Side-chain swaps in a minibinder against a TonB-dependent receptor-like protein

The target was a TonB-dependent receptor-like beta-barrel domain-containing protein from Enterobacteriaceae, or possibly one domain of it: MTGPISHLSTVITVINLSDRHSQSERDDKEFTWRGGVNYLFDNGVTPYFSYSESFEPASQTDANGDLFAPSKGKQYEVGVKYVPEDRPIVVTGALYQLTKTNNLMADPNGSLFSVEGGEIRARGVELEAKAALSASVNLVGSYTYTDAEYTTDTNYKGNTPAQVPKHMASLWADYTFFDGPLSGLTLGTGGRT

The starting design was a 63-residue minibinder: MPDIPLTPKQLREALRLMVELIESDDPDAFERLTPEQQALARFAFRFYGDDADELLAFYRRYQ

Modelled complex:
Amino acid sequence: MTGPISHLSTVITVINLSDRHSQSERDDKEFTWRGGVNYLFDNGVTPYFSYSESFEPASQTDANGDLFAPSKGKQYEVGVKYVPEDRPIVVTGALYQLTKTNNLMADPNGSLFSVEGGEIRARGVELEAKAALSASVNLVGSYTYTDAEYTTDTNYKGNTPAQVPKHMASLWADYTFFDGPLSGLTLGTGGRT
Amino acid sequence: MPDIPLTPKQLREALRLMVELIESDDPDAFERLTPEQQALARFAFRFYGDDADELLAFYRRYQ
């Protein structure tokens, strides 16, 4: 009947970017926000959804010498976090979509100037697990799959953007001293593919 | 000497201590803990600290 469903937790964070131009004449304020919801089950399973925004200021100007408007990032994420009380593990699995809009692209009319309106979309899966084998020994492993493409671009629509690897995995291990003269010191090593 | 895995009881105590210290306004709260409690608290902050928001909601249900 009444199962492990006991509580709802909601976290909403609004971040407002101040005017980055320092000029008062335009007053083009950039607003971003992020928010999320989660629901904590009694067995340590927490499904969640999150949304976040970001801006990237333009560094180029158009043919008239005016700065382009910033590009905008939007990220949706849905996932599950598992944090049991009886084992020192944390496991997270998530699906995400990141869209970056208003990117610069080549002018379709052939000029040497860029135009706005490009778009890149990345969709993927993230898996992360960490475990304490003892109070001192911690392991962290992760895997990310990313399918990214230009969704709007003069020349590259449908192509994979450079520097976005499709598969990425990492492993990290560390040792922390809790007793003796080295208490508080952590030594670690790790690798990424 | 090899480290020993944490028991479930120690793990629950580590989580309880982390939450208590996060919510405390007392700058001496950590120093008033026993040495064993200090070690558990340090472990909890290191291992669970990135997940504190979720854990605070979870822990309050079981206080």

The site combined target strands bearing V90, K130 and A132 with the loops around target L40, P88, A135 and F178. Binder helix 1 lay against the target's E85 to P88 stretch, helix 2 set F43, F47 and Y48 on the strands and adjoining loops, and helix 3 reached target L40, D42 and K81. All structures and binding effects described here were computed, and none was measured.

The first design combined L11V in helix 1 with F58R in helix 3, and predicted affinity increased greatly. The smaller valine kept leucine's contacts with target D86, R87 and P88. F58 had rested on target L40, D42 and E85, whereas arginine formed a salt bridge with target E85 and a hydrogen bond to the target V83 backbone. A positive charge plausibly suited this acidic patch, though neither swap was tested alone. This became the working design, the base and comparison for new swaps until something beat it.

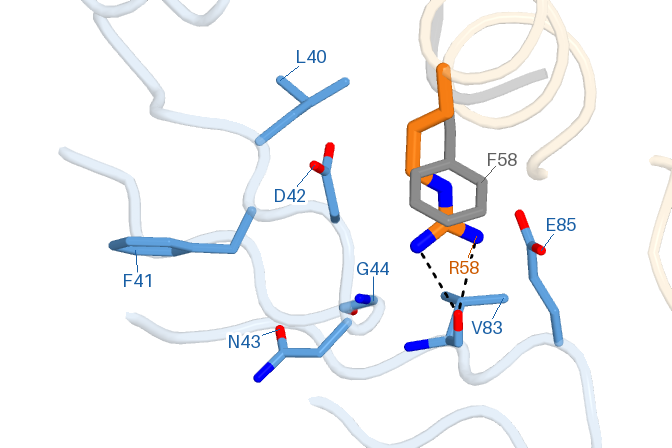
F58R near target L40, D42, V83 and E85, with the old side chain gray, the new one orange and target residues blue. Only one of the repeated predictions is pictured each time, with dashes for its possible hydrogen bonds; the text counts only contacts that most of the models share.

R42D with R46W, both in helix 2, gave a poorer predicted binder. Binder position 42 still touched target F178, but tryptophan traded R46's salt bridge to target D174 and hydrogen bond to target T176 for contact with target N138. Losing those polar links, or two positive charges, may have been the cost. Neither swap was kept.

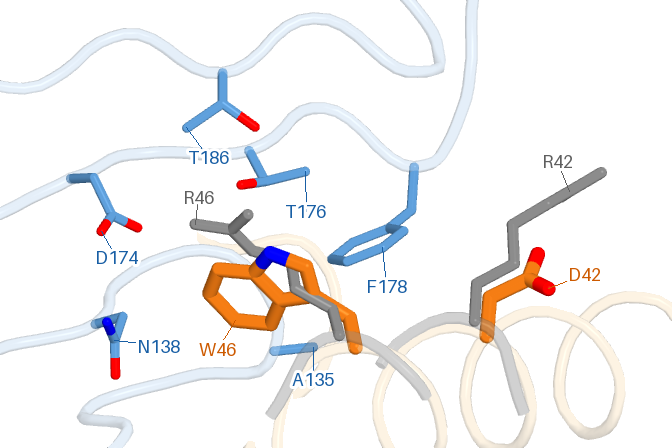
R46W and R42D beside target N138, D174, T176 and F178.

Y48V in helix 2 and R61I in helix 3 were together predicted to be strongly deleterious. Y48 had covered target V83 and V90 and hydrogen-bonded to the target R87 backbone, while R61 only grazed the target. Valine lacks tyrosine's reach and hydroxyl, making it the likelier cause, but the variant could not be placed reliably on the target. It was dropped.

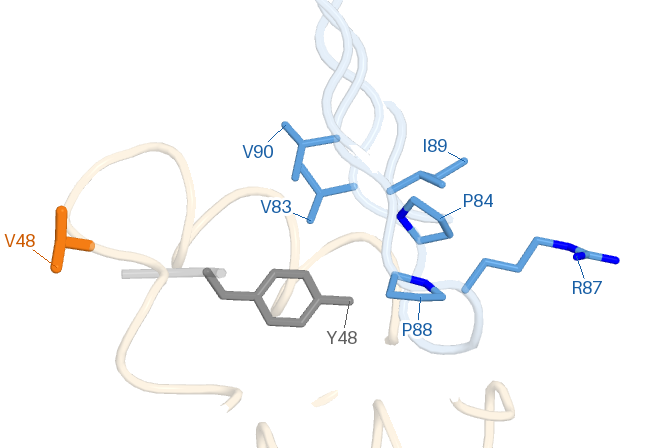
Y48V laid onto the earlier design's pose, near target V83, R87 and V90.

With P8A in helix 1 and L55V in helix 3, predicted affinity stayed about the same. Alanine still met target D86, and valine brushed target V83 as leucine had, so these contacts apparently tolerated smaller side chains. The working design was unchanged.

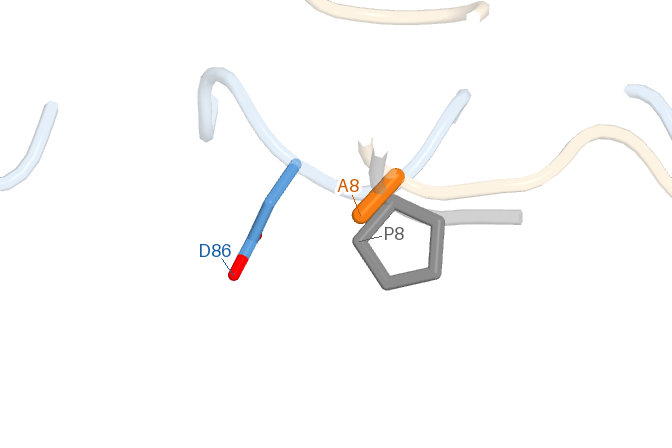
P8A next to target D86.

D50E, in the loop between helices 2 and 3, made a better predicted binder. Glutamate carries its charge farther out and might have complemented target K130 better, yet both versions made only marginal contact with it. Elsewhere, binder Y62 gained contact with target F41. The contacts did not clearly explain the gain, but E50 was carried forward.

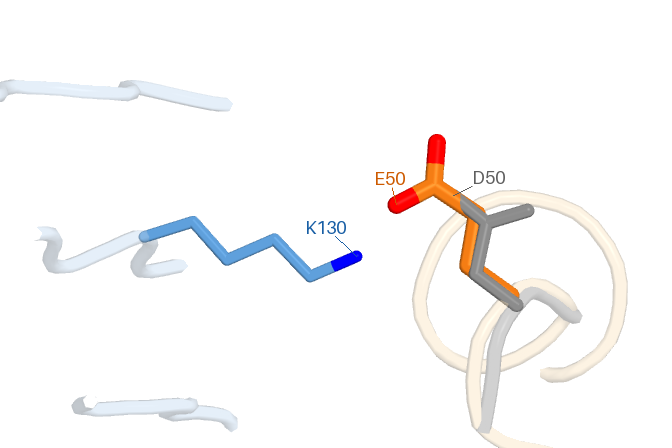
D50E next to target K130.

The next design carried F30Y, R42Q and F47L, and predicted affinity decreased sharply. Binder loop position 30 had no steady target contact either way, and position 42 stayed against target F178. The F47 ring had spanned target P88 to V90, K130 to A132, and N138. Leucine kept the backbone hydrogen bond to target K130 but no longer reached target I89, A132 or N138. Underfilling this surface was a plausible cause, though not an isolated one. All three swaps were discarded.

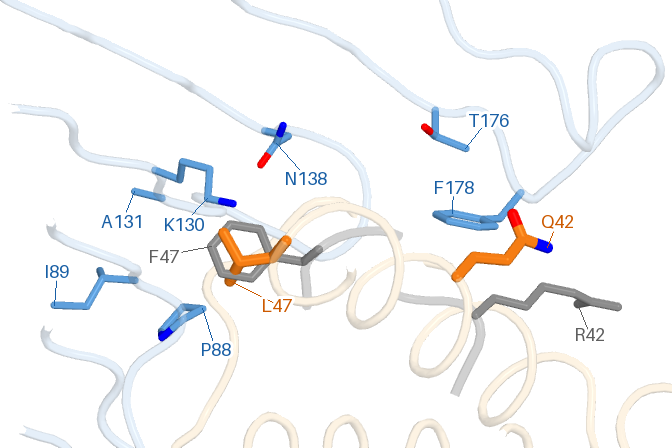
F47L and R42Q among target P88, I89, K130, N138 and F178.

D51S, in the loop before helix 3, was predicted to be deleterious. The aspartate's salt bridge to target K81 became a hydrogen bond from neutral serine, suggesting that the charge itself mattered. D51 stayed.

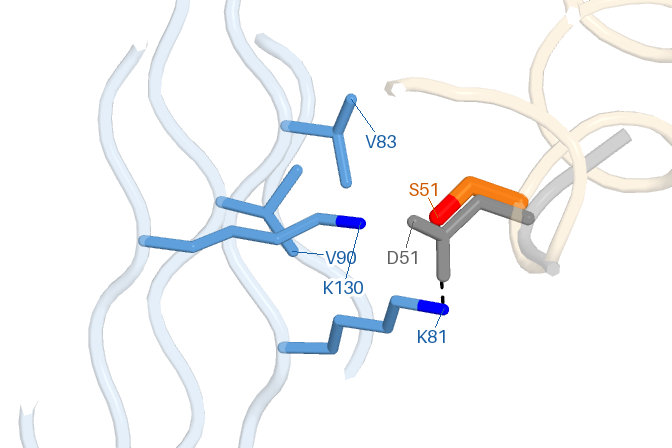
D51S near target K81 and K130.

Combining A39I in helix 2 with R58L and Y62R in helix 3 increased predicted affinity. Isoleucine reached target F178, where alanine had made no steady contact. L58 gave up arginine's polar links and settled on target L40 and D42. R62 exchanged tyrosine's contacts along target L40 to D42 for salt bridges with target D42 and E85. The acidic patch thus kept an arginine partner while nonpolar packing was added, a reasonable explanation for the joint gain. The backbone of binder P2 also gained hydrogen bonds to target S134 and S136. All three swaps entered the working design.

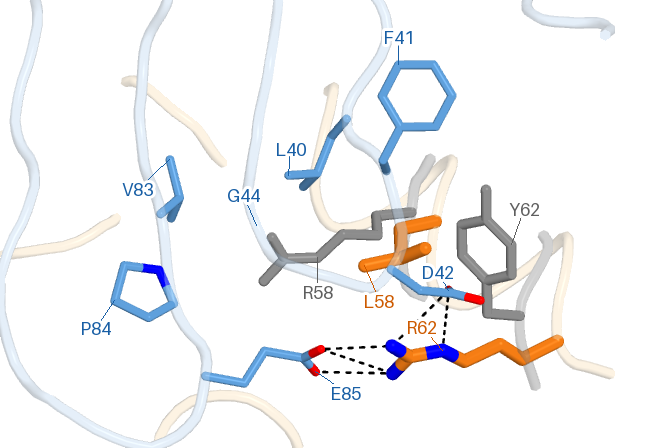
R58L and Y62R beside target L40, D42, V83 and E85.

Y48W on its own yielded a poorer predicted binder. Tryptophan only skimmed target V83 and V90 and lost the hydrogen bond to the target R87 backbone, so a larger ring seemed no substitute for tyrosine's shape and hydroxyl. At the binder's N terminus, D3 replaced P2 in bonding to target S134 and S136. Y48 was retained.

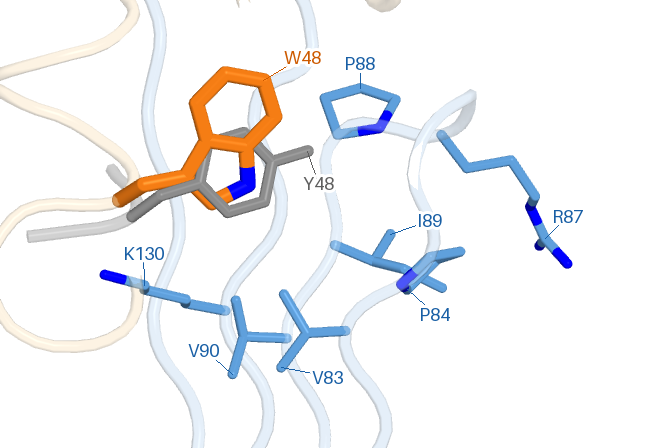
Y48W near target V83, R87, V90 and K130.

Predicted affinity decreased with V11F and R12Q in helix 1 plus R61I. Phenylalanine added bulk against target D86 to P88 without finding new partners, and Q12 still bonded to the target E85 backbone. By now R61 hydrogen-bonded to target Y39 and the target L40 backbone, links that isoleucine replaced with a contact to target S6. Either that loss or crowding at binder position 11 could have been responsible, and the design was set aside.

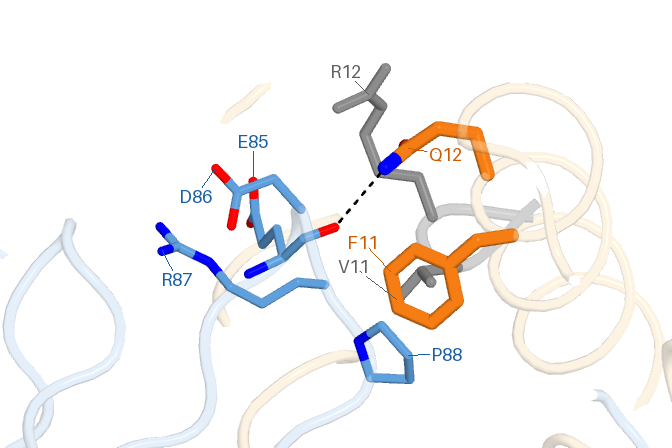
V11F and R12Q along target E85, D86, R87 and P88.

A design with P8Q, E54Q and R61K was a poorer predicted binder. Q8 kept the contact with target D86. In helix 3, Q54 still touched target L40 but lost glutamate's hydrogen bond to target N138, and K61 left target Y39 and L40 for a salt bridge with target D42. The new charge pair perhaps failed to repay the lost hydrogen bonds. None of these swaps was adopted.

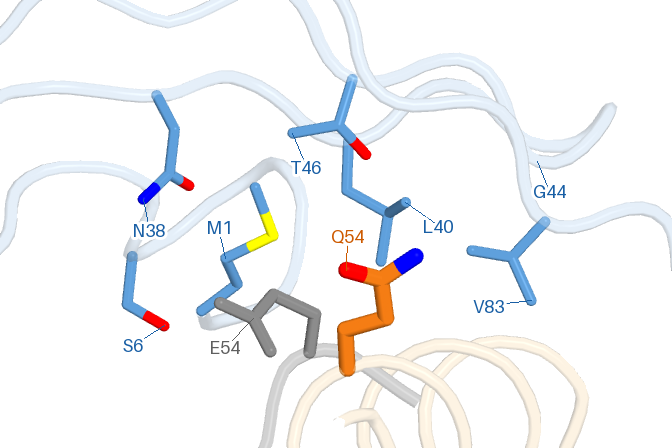
E54Q near target N38 and L40.

P5L, in the N-terminal loop, was predicted to be neutral. Both side chains lay at the fringe of target L133 and S134, and proline was kept. Binder D3 again took over from P2 at target S134 and S136, which suggested that this rearrangement cost little in itself.

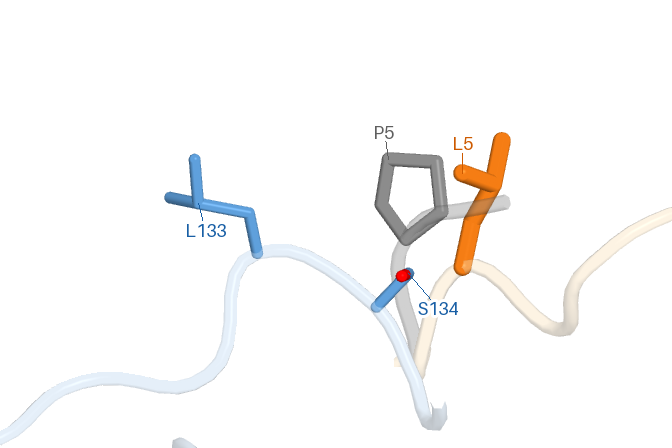
P5L beside target L133 and S134.

Together, R12H, I39F and Y48W made a much poorer predicted binder. H12 lost the backbone hydrogen bond to target E85, and W48 again sat loosely, although F39 reached target A135 as well as F178. The drop exceeded that of Y48W alone, so one or both companions probably added to it. The working design stood.

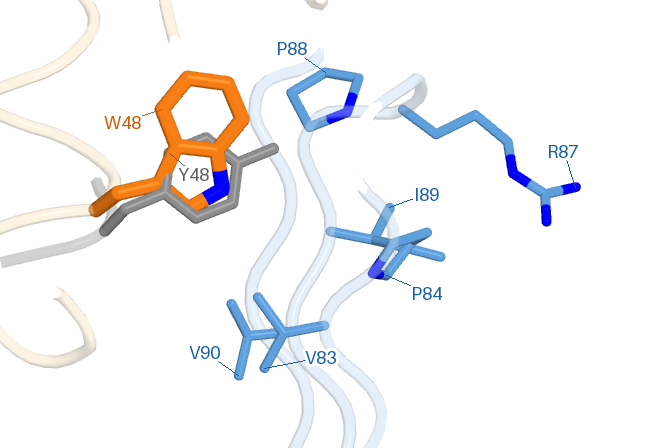
Y48W among target V83, P84, R87, P88 and V90.

F47K was predicted to be severely deleterious. No reliable bound arrangement emerged, so lysine's contacts could not be read. A flexible, charged chain presumably suited neither the nonpolar surface of target P88, I89 and V90 that the ring had covered nor the like charge of target K130. F47 remained.

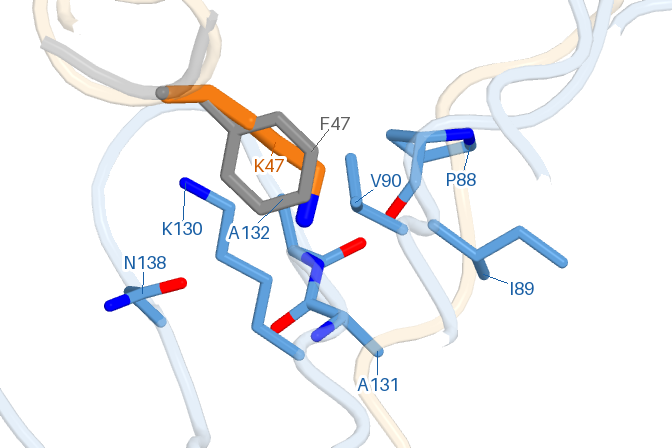
F47K laid onto the earlier design's pose, near target P88, V90, K130 and A132.

When I4K and L6Y in the N-terminal loop were joined by F43D in helix 2, predicted affinity decreased steeply. K4 stayed peripheral, and Y6 kept leucine's contacts with target P88, S134 and A135. D43 lost the ring's close fit on target A132 and A135, and the binder shifted on the target. Placing a charge against two alanines was the likeliest problem, although it was not tested separately. The swaps were rejected.

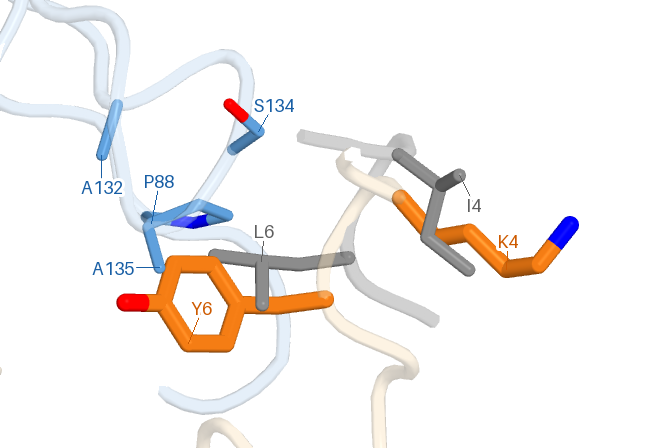
L6Y and I4K near target P88, S134 and A135.

The best design overall, a far better predicted binder than the start, carried L11V, A39I, D50E, F58L and Y62R: MPDIPLTPKQVREALRLMVELIESDDPDAFERLTPEQQILARFAFRFYGEDADELLALYRRRQ

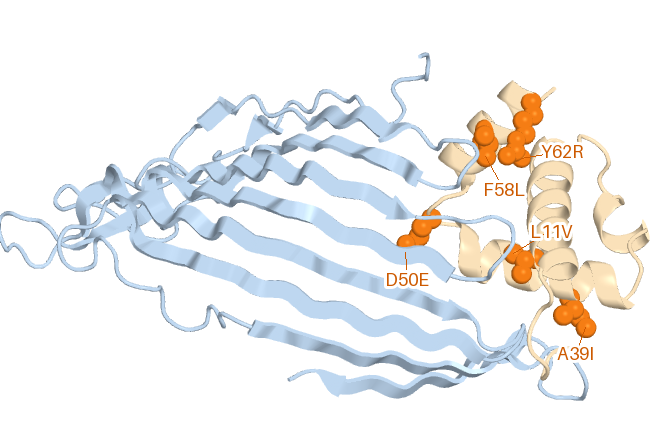
The whole final complex, with the target pale blue, the binder pale orange and side chains that differ from the start as orange spheres.

For this target, the predictions favored an aromatic core on binder helix 2: F47 spread across the strands, Y48 on target V83 and V90 with a hydrogen bond to the neighboring loop, and probably F43 on target A132 and A135. Around that core they favored aliphatic side chains at binder positions 11, 39 and 58, though each arrived with other swaps. At the polar rim, single swaps supported glutamate at binder position 50 and aspartate at 51, the latter facing target K81. Combined swaps pointed less firmly to binder E54, arginines at 46 and 61, and an arginine such as R62 within reach of target D42 and E85. Binder positions 5, 8 and 55 tolerated modest changes. The predictions argued against shrinking or charging the aromatic core, enlarging Y48 to tryptophan, and removing the rim's salt bridges or hydrogen bonds without replacing them.